The target is UPF0102 protein CODIS_00140 from Gammaproteobacteria: MIAKHLEYGQQAEQQALDFLQSRGLRLQERNFRCKTGEIDLVMRDAGTLVFVEVRFRQSNDFGRALETVTASKQRKLLATANRYIQMKRIDSACRFDIVALNGSGSTPMEWIKNAIQIAW

The starting nanobody, numbered sequentially along its chain, was: QVQLQESGGGLVQTGGSLRLSCKASGRTSDIIITAWSRQAPGKQREFVASIIYPIGNTYYSGSVKGRFTVSRDNAKETVYLQMNDLKPEDSAVYYCAALSFSEDDDSGEPSEYWGRGTQVTVSS

All structures and binding effects described here were predicted by computation, and none was measured.

The first mutant changed glutamate 109 to aspartate in the nanobody's CDR3, and predicted affinity was essentially unchanged. The replacement shortened the side chain while keeping its negative charge. Neither version had a reliable placement on the target, so there were no contacts to compare, and the starting design remained the parent sequence.

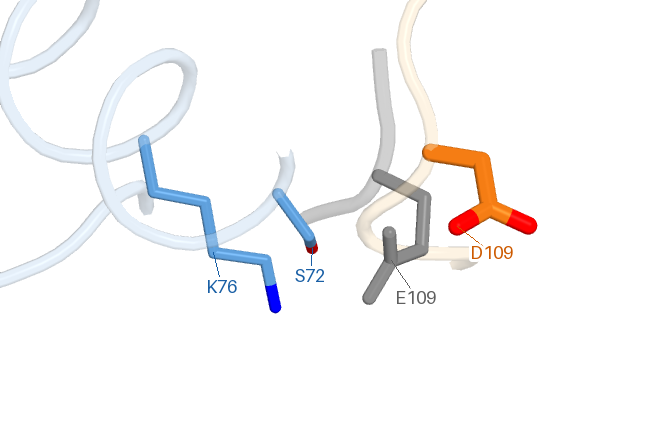
Glutamate 109 to aspartate near target Ser72 and Lys76, with the old side chain in gray, the new one in orange and target residues in blue. The close-ups each come from a single predicted structure, whose polar contacts are dashed; a bond that most other predictions lack is treated as absent in the text.

Replacing glutamate 103 with arginine, also in CDR3, was predicted to impair binding. This reversed a charge, but with the docking still uncertain the loss could not be traced to any contact. Glutamate stayed.

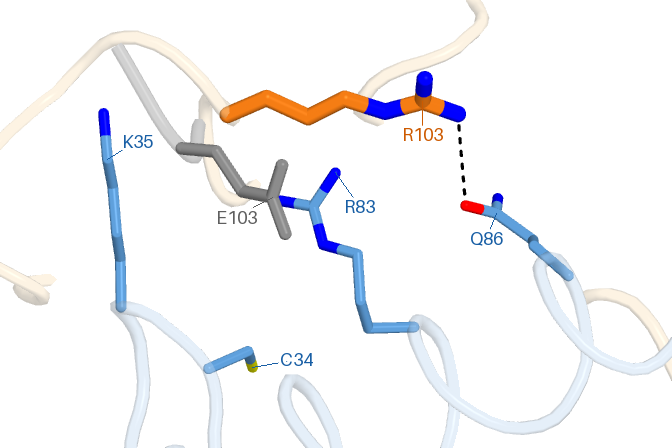
Glutamate 103 to arginine, with target Cys34, Lys35, Arg83 and Gln86.

In CDR1, changing isoleucine 33 to lysine gave a poorer predicted binder and was dropped. Putting a charge in place of a hydrophobic side chain can be costly if the site is buried, though there was no dependable pose to confirm that here.

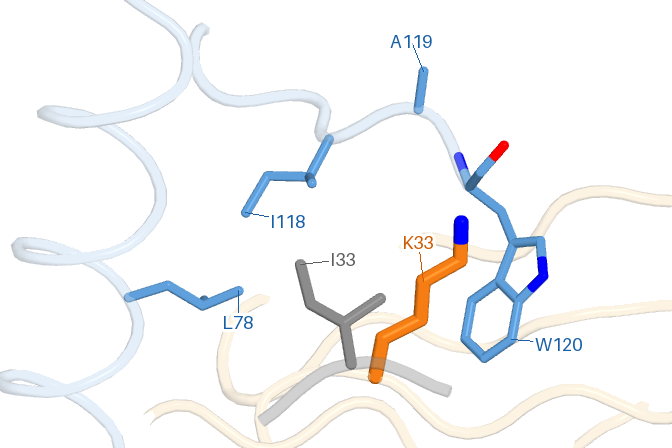
Isoleucine 33 to lysine, with target Leu78, Ile118, Ala119 and Trp120.

Next door, isoleucine 32 to leucine made no appreciable difference to predicted binding. The two residues have the same size and differ in where they branch. The nanobody's position remained unresolved with either, and the parent sequence was kept.

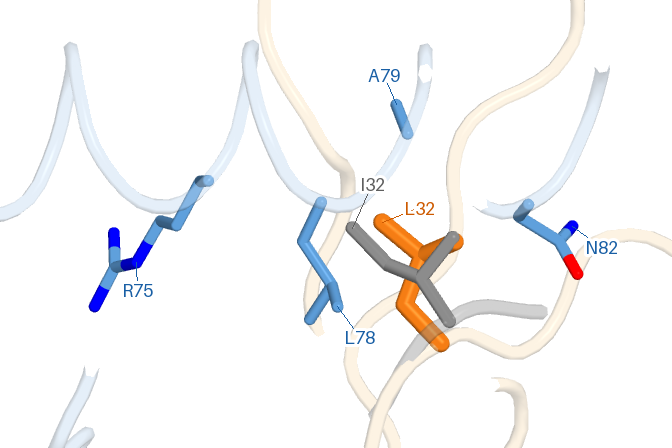
Isoleucine 32 to leucine, with target Arg75, Leu78, Ala79 and Asn82.

With phenylalanine 101 to valine in CDR3, the modelled interface improved greatly. The nanobody now adopted a well-defined pose, in which Val101 rested against Ala79 on a target helix. An alanine leaves a shallow surface close to the helix backbone, which plausibly suited a compact valine better than a bulky ring. That remained an inference, since the phenylalanine had no trustworthy pose for comparison. This mutant became the parent sequence.

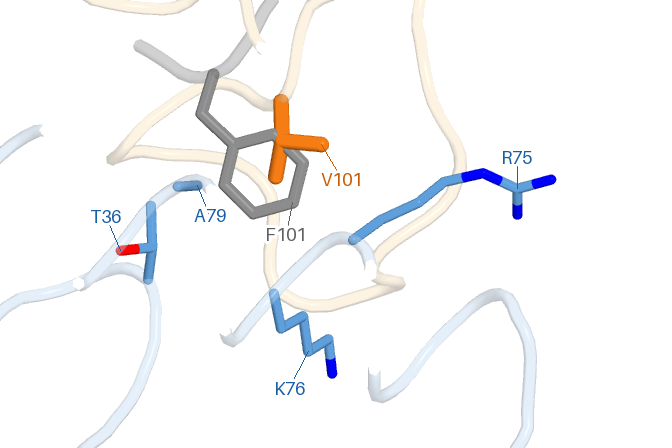
Phenylalanine 101 to valine, with target Thr36, Arg75, Lys76 and Ala79.

Predicted affinity decreased when isoleucine 55, in CDR2, was changed to leucine. Ile55 had nestled among the target's Leu78, Cys94, Arg95 and Ile116, bridging helix, strand and loop. Leucine kept these neighbours and also reached target Phe96. Elsewhere, the binder's Tyr59 gained contact with target Gln117, while its Pro54 left target Ala81. The contacts gave no clear reason for the decline, although leucine's branching may have fitted less comfortably. Isoleucine was retained.

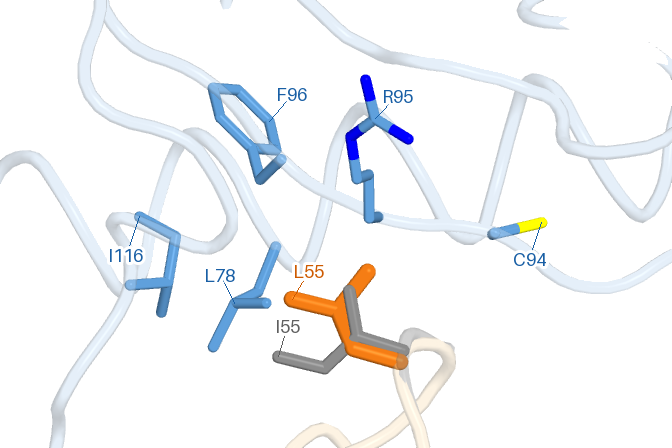
Isoleucine 55 to leucine, with target Leu78, Cys94, Arg95, Phe96 and Ile116.

The modelled interface deteriorated on changing isoleucine 33 to leucine. The CDR1 isoleucine had lain against the target's Trp120, and leucine touched Leu78 and Ile118 as well, but the whole nanobody shifted. Its framework residue Phe47 gained packing on target Ala119 and a main-chain hydrogen bond with Trp120. Along the target helix, however, the binder's Ile31 lost its backbone hydrogen bond to Asn82, Ile32 traded Arg75 for Asn82, and Pro54 left Ala81. The disturbed hold on the helix apparently outweighed the gains, and the replacement was discarded.

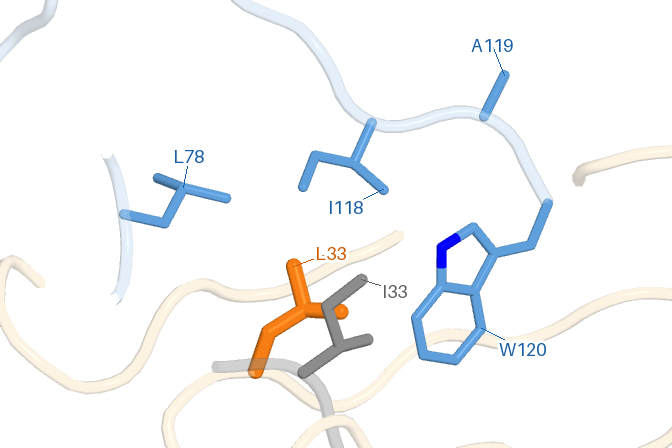
Isoleucine 33 to leucine, with target Leu78, Ile118, Ala119 and Trp120.

Glycine 56 to asparagine, in CDR2, produced a much poorer predicted binder. Neither residue made lasting contact with the target, yet the pose moved. The binder's Ile32 slid from target Arg75 and Leu78 to Asn82, its Ile33 picked up Leu78, and the backbone hydrogen bond to Asn82 passed from its Ile31 to its Tyr53. Glycine permits backbone conformations that other residues adopt less easily, so it may have been needed to shape the loop. It was left in place.

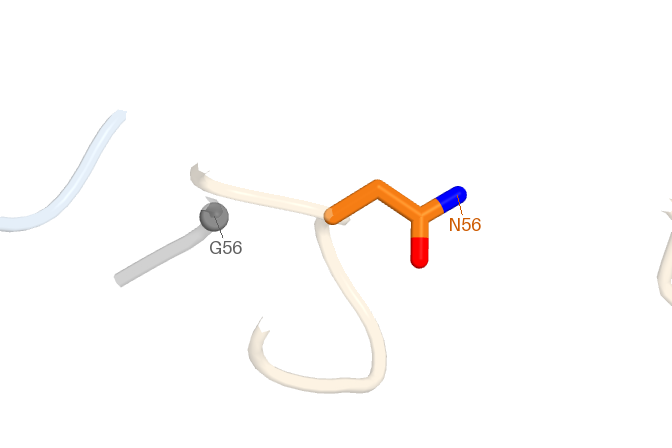
Glycine 56 to asparagine, with no target residue close enough to be drawn.

Changing serine 102 to tyrosine in CDR3 was predicted to impair binding severely. The serine had only grazed target Thr36, whereas the tyrosine bonded through its backbone to target Lys35 in a displaced pose. The binder's Ser37 gained a hydrogen bond to the backbone of target Trp120, but CDR1 slipped again: Ile31 lost its bond to target Asn82, and Ile32 left target Arg75 and Leu78. The large ring probably could not be accommodated in the original arrangement, and serine was kept.

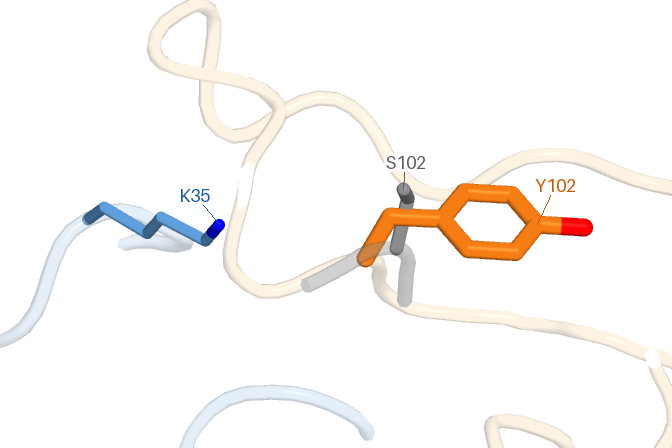
Serine 102 to tyrosine beside target Lys35, with the old binder superimposed on the new pose.

When isoleucine 55 was shortened to valine, predicted affinity decreased sharply. The CDR2 residue abandoned the site formed by target Leu78, Cys94, Arg95 and Ile116 and lay instead against Ile85 and Asp91. The nanobody moved with it, losing the same CDR1 contacts with the helix. Valine keeps isoleucine's branching but lacks a carbon, while leucine keeps the size but branches differently, so the site seemed to require both length and shape. The parent sequence stood.

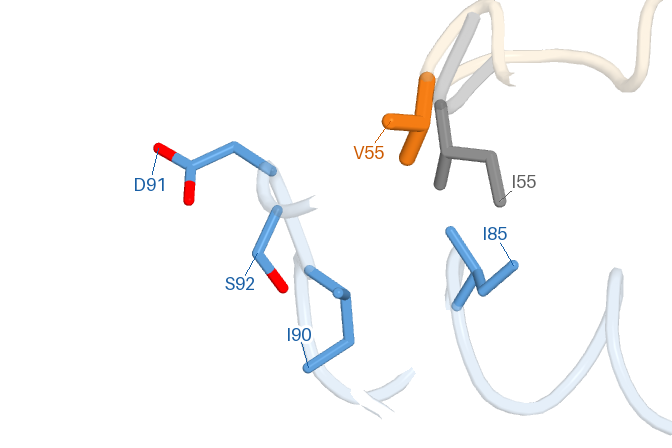
Isoleucine 55 to valine, with target Ile85, Ile90, Asp91 and Ser92 and the old binder superimposed on the new pose.

Glycine 108 to leucine, in CDR3, gave a better predicted binder. Glycine had merely brushed target Lys76, but leucine supplied a side chain that packed against Lys35 and Thr36 in a target loop. The binder's Glu103 moved from target Thr36 to Cys34 and formed a backbone hydrogen bond to Lys35, and its Asp106 made a salt bridge with that lysine. Lysine and threonine both offer nonpolar carbons, and covering them may have helped settle CDR3 on this edge of the site. Leu108 was carried forward.

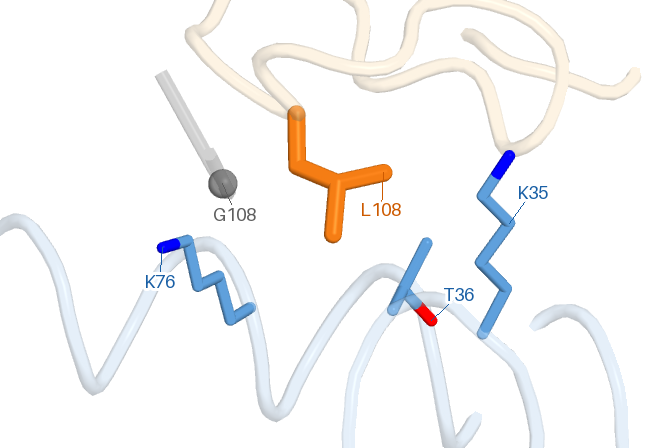
Glycine 108 to leucine, with target Lys35, Thr36 and Lys76 and the old binder superimposed on the new pose.

On this new parent sequence, isoleucine 55 to leucine caused the modelled interface to deteriorate. Isoleucine here touched target Cys94, Arg95 and Ile116, and leucine added Leu78. The binder's Tyr59 reached target Gln117, but its Ile52 lost target Ala119, and the backbone hydrogen bond to target Asn82 switched from its Ile31 to its Ser29. Extra local packing seemed to come at the neighbours' expense, and the replacement was set aside.

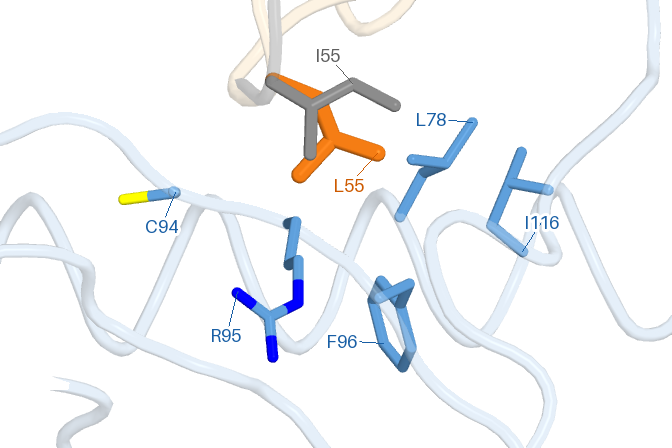
Isoleucine 55 to leucine in the Leu108 background, with target Leu78, Cys94, Arg95, Phe96 and Ile116.

Replacing leucine 99 with arginine in CDR3 was predicted to improve binding. Leucine had packed against target Arg75 and Trp120. Arginine gave up Arg75, kept the tryptophan contact and added a hydrogen bond to the backbone of Trp120, the last residue of the target sequence. Its long stem and polar tip seemed well suited to doing both jobs. The gain came even though target Lys35 lost its backbone bond from the binder's Glu103, its salt bridge with Asp106 and its packing with Leu108. Arg99 joined the parent sequence.

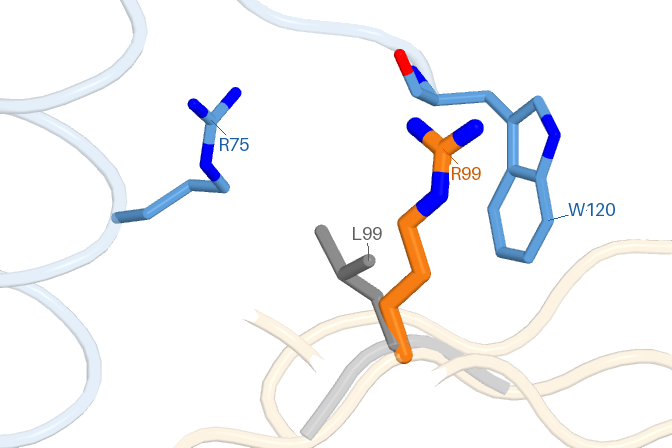
Leucine 99 to arginine, with target Arg75 and Trp120.

With Arg99 present, isoleucine 55 to leucine yielded a poorer predicted binder. Leucine kept isoleucine's contacts with target Leu78, Cys94, Arg95 and Ile116 and added Phe96, while the binder's Ile52 again lost target Ala119. The same result in different backgrounds suggested a real preference in the predictions for isoleucine's shape, and isoleucine stayed.

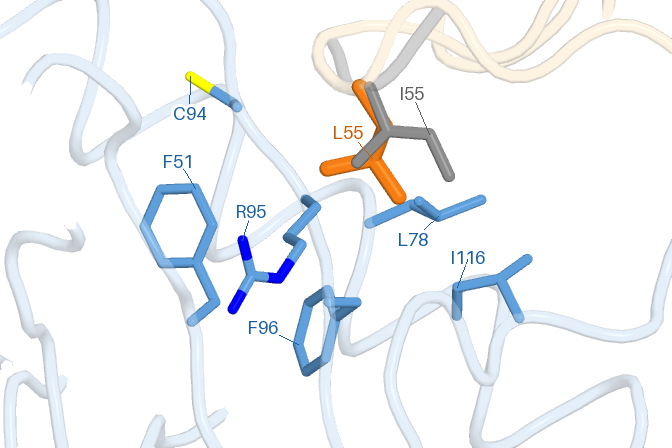
Isoleucine 55 to leucine in the Arg99 background, with target Phe51, Leu78, Cys94, Arg95, Phe96 and Ile116.

Arginine 99 to asparagine lowered predicted affinity. Asparagine still touched target Trp120, but hydrogen-bonded to target Arg75 instead of the tryptophan's backbone. The binder's Ile33, Pro54 and Val101 gained packing on target Arg75, Leu78 and Thr36, respectively. Meanwhile its hold on the target's tail loosened, as Ser50 and Ile52 lost Ala119 and Tyr59 lost Ile118. Neither asparagine nor leucine had bonded to the Trp120 backbone, which suggested that arginine's advantage lay in combining reach with a hydrogen-bond donor. Arginine was retained.

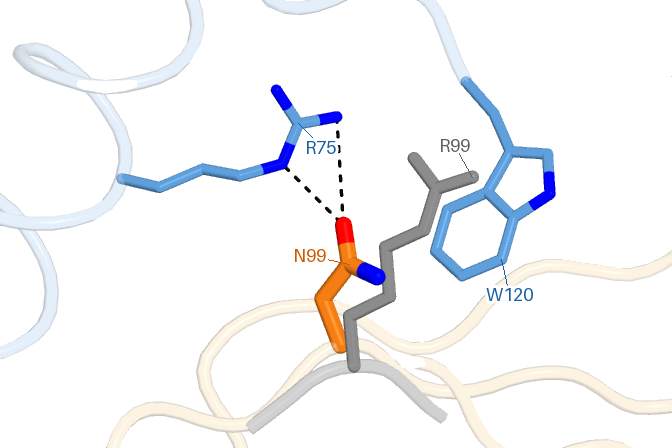
Arginine 99 to asparagine, with target Arg75 and Trp120.

Predicted binding held steady with asparagine 57 to glutamine in CDR2. Asparagine had scarcely reached target Ile116, and the longer glutamine formed a hydrogen bond to its backbone, while the binder's Ile55 lost contact with target Leu78. The effects may have cancelled, or the new bond may have been worth little in competition with water. The replacement was not adopted.

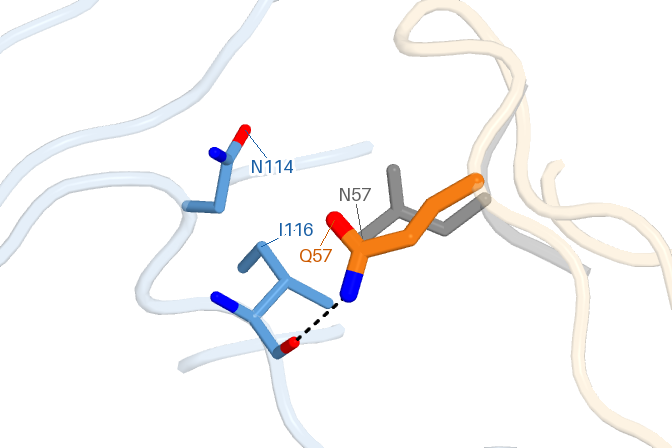
Asparagine 57 to glutamine, with target Asn114 and Ile116.

Threonine 34 to methionine, in CDR1, left the modelled interface neither better nor worse. Neither side chain engaged the target consistently, which probably explained the tolerance. The binder's Ile55 lost target Leu78 and its Tyr59 lost target Ile118 without evident cost, and the parent sequence was unchanged.

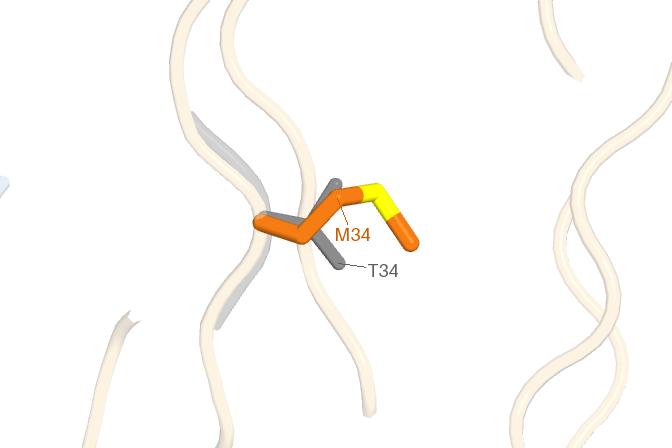
Threonine 34 to methionine, with no target residue close enough to be drawn.

The best design combined phenylalanine 101 to valine, glycine 108 to leucine and leucine 99 to arginine, all in CDR3. It had a confidently modelled interface and was a far better predicted binder than the starting nanobody.

Its sequence was: QVQLQESGGGLVQTGGSLRLSCKASGRTSDIIITAWSRQAPGKQREFVASIIYPIGNTYYSGSVKGRFTVSRDNAKETVYLQMNDLKPEDSAVYYCAARSVSEDDDSLEPSEYWGRGTQVTVSS

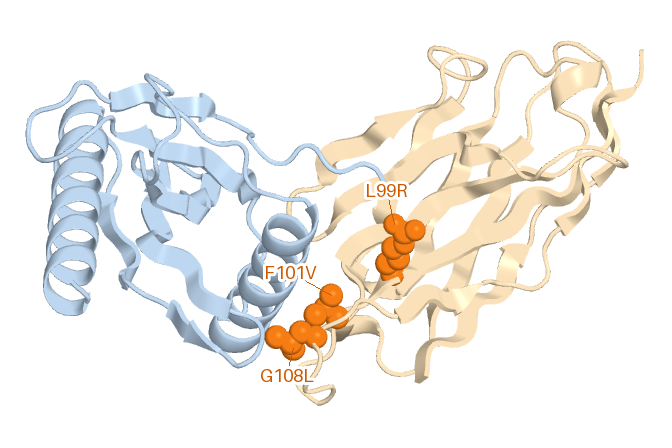
The final complex, with the target in pale blue, the binder in pale orange and the side chains that differ from the start as orange spheres.

Overall, the predictions favored a binder that held the target's helix and its C-terminal tail together. On the helix, they favored a compact hydrophobic residue, Val101, against target Ala79, with the binder's Ile32 spanning Arg75, Leu78 and Ala79 and its Ile31 backbone bonded to Asn82. Isoleucine was preferred at binder position 55, between the helix and target Cys94, Arg95 and Ile116. At the tail, target Trp120 was enclosed by the binder's Ile33, Ala35, Phe47, Ala97, Arg99 and Glu112. The target's backbone there suited polar partners, with Arg99 bonding to Trp120, Ser50 to Ala119 and Tyr59 to Ile116. At the edge of the site, the models favored a hydrophobic Leu108, which finally lay on target Thr36 and Lys76, and an acidic Glu103, which formed a salt bridge with target Arg83.

The predictions argued against aromatic bulk at binder positions 101 and 102, a positive charge at 103, shorter side chains at 99, and the replacements tried for Ile33, Ile55 and Gly56. Above all, they disfavored changes that slid CDR1 out of register on the target helix, even when new contacts appeared elsewhere.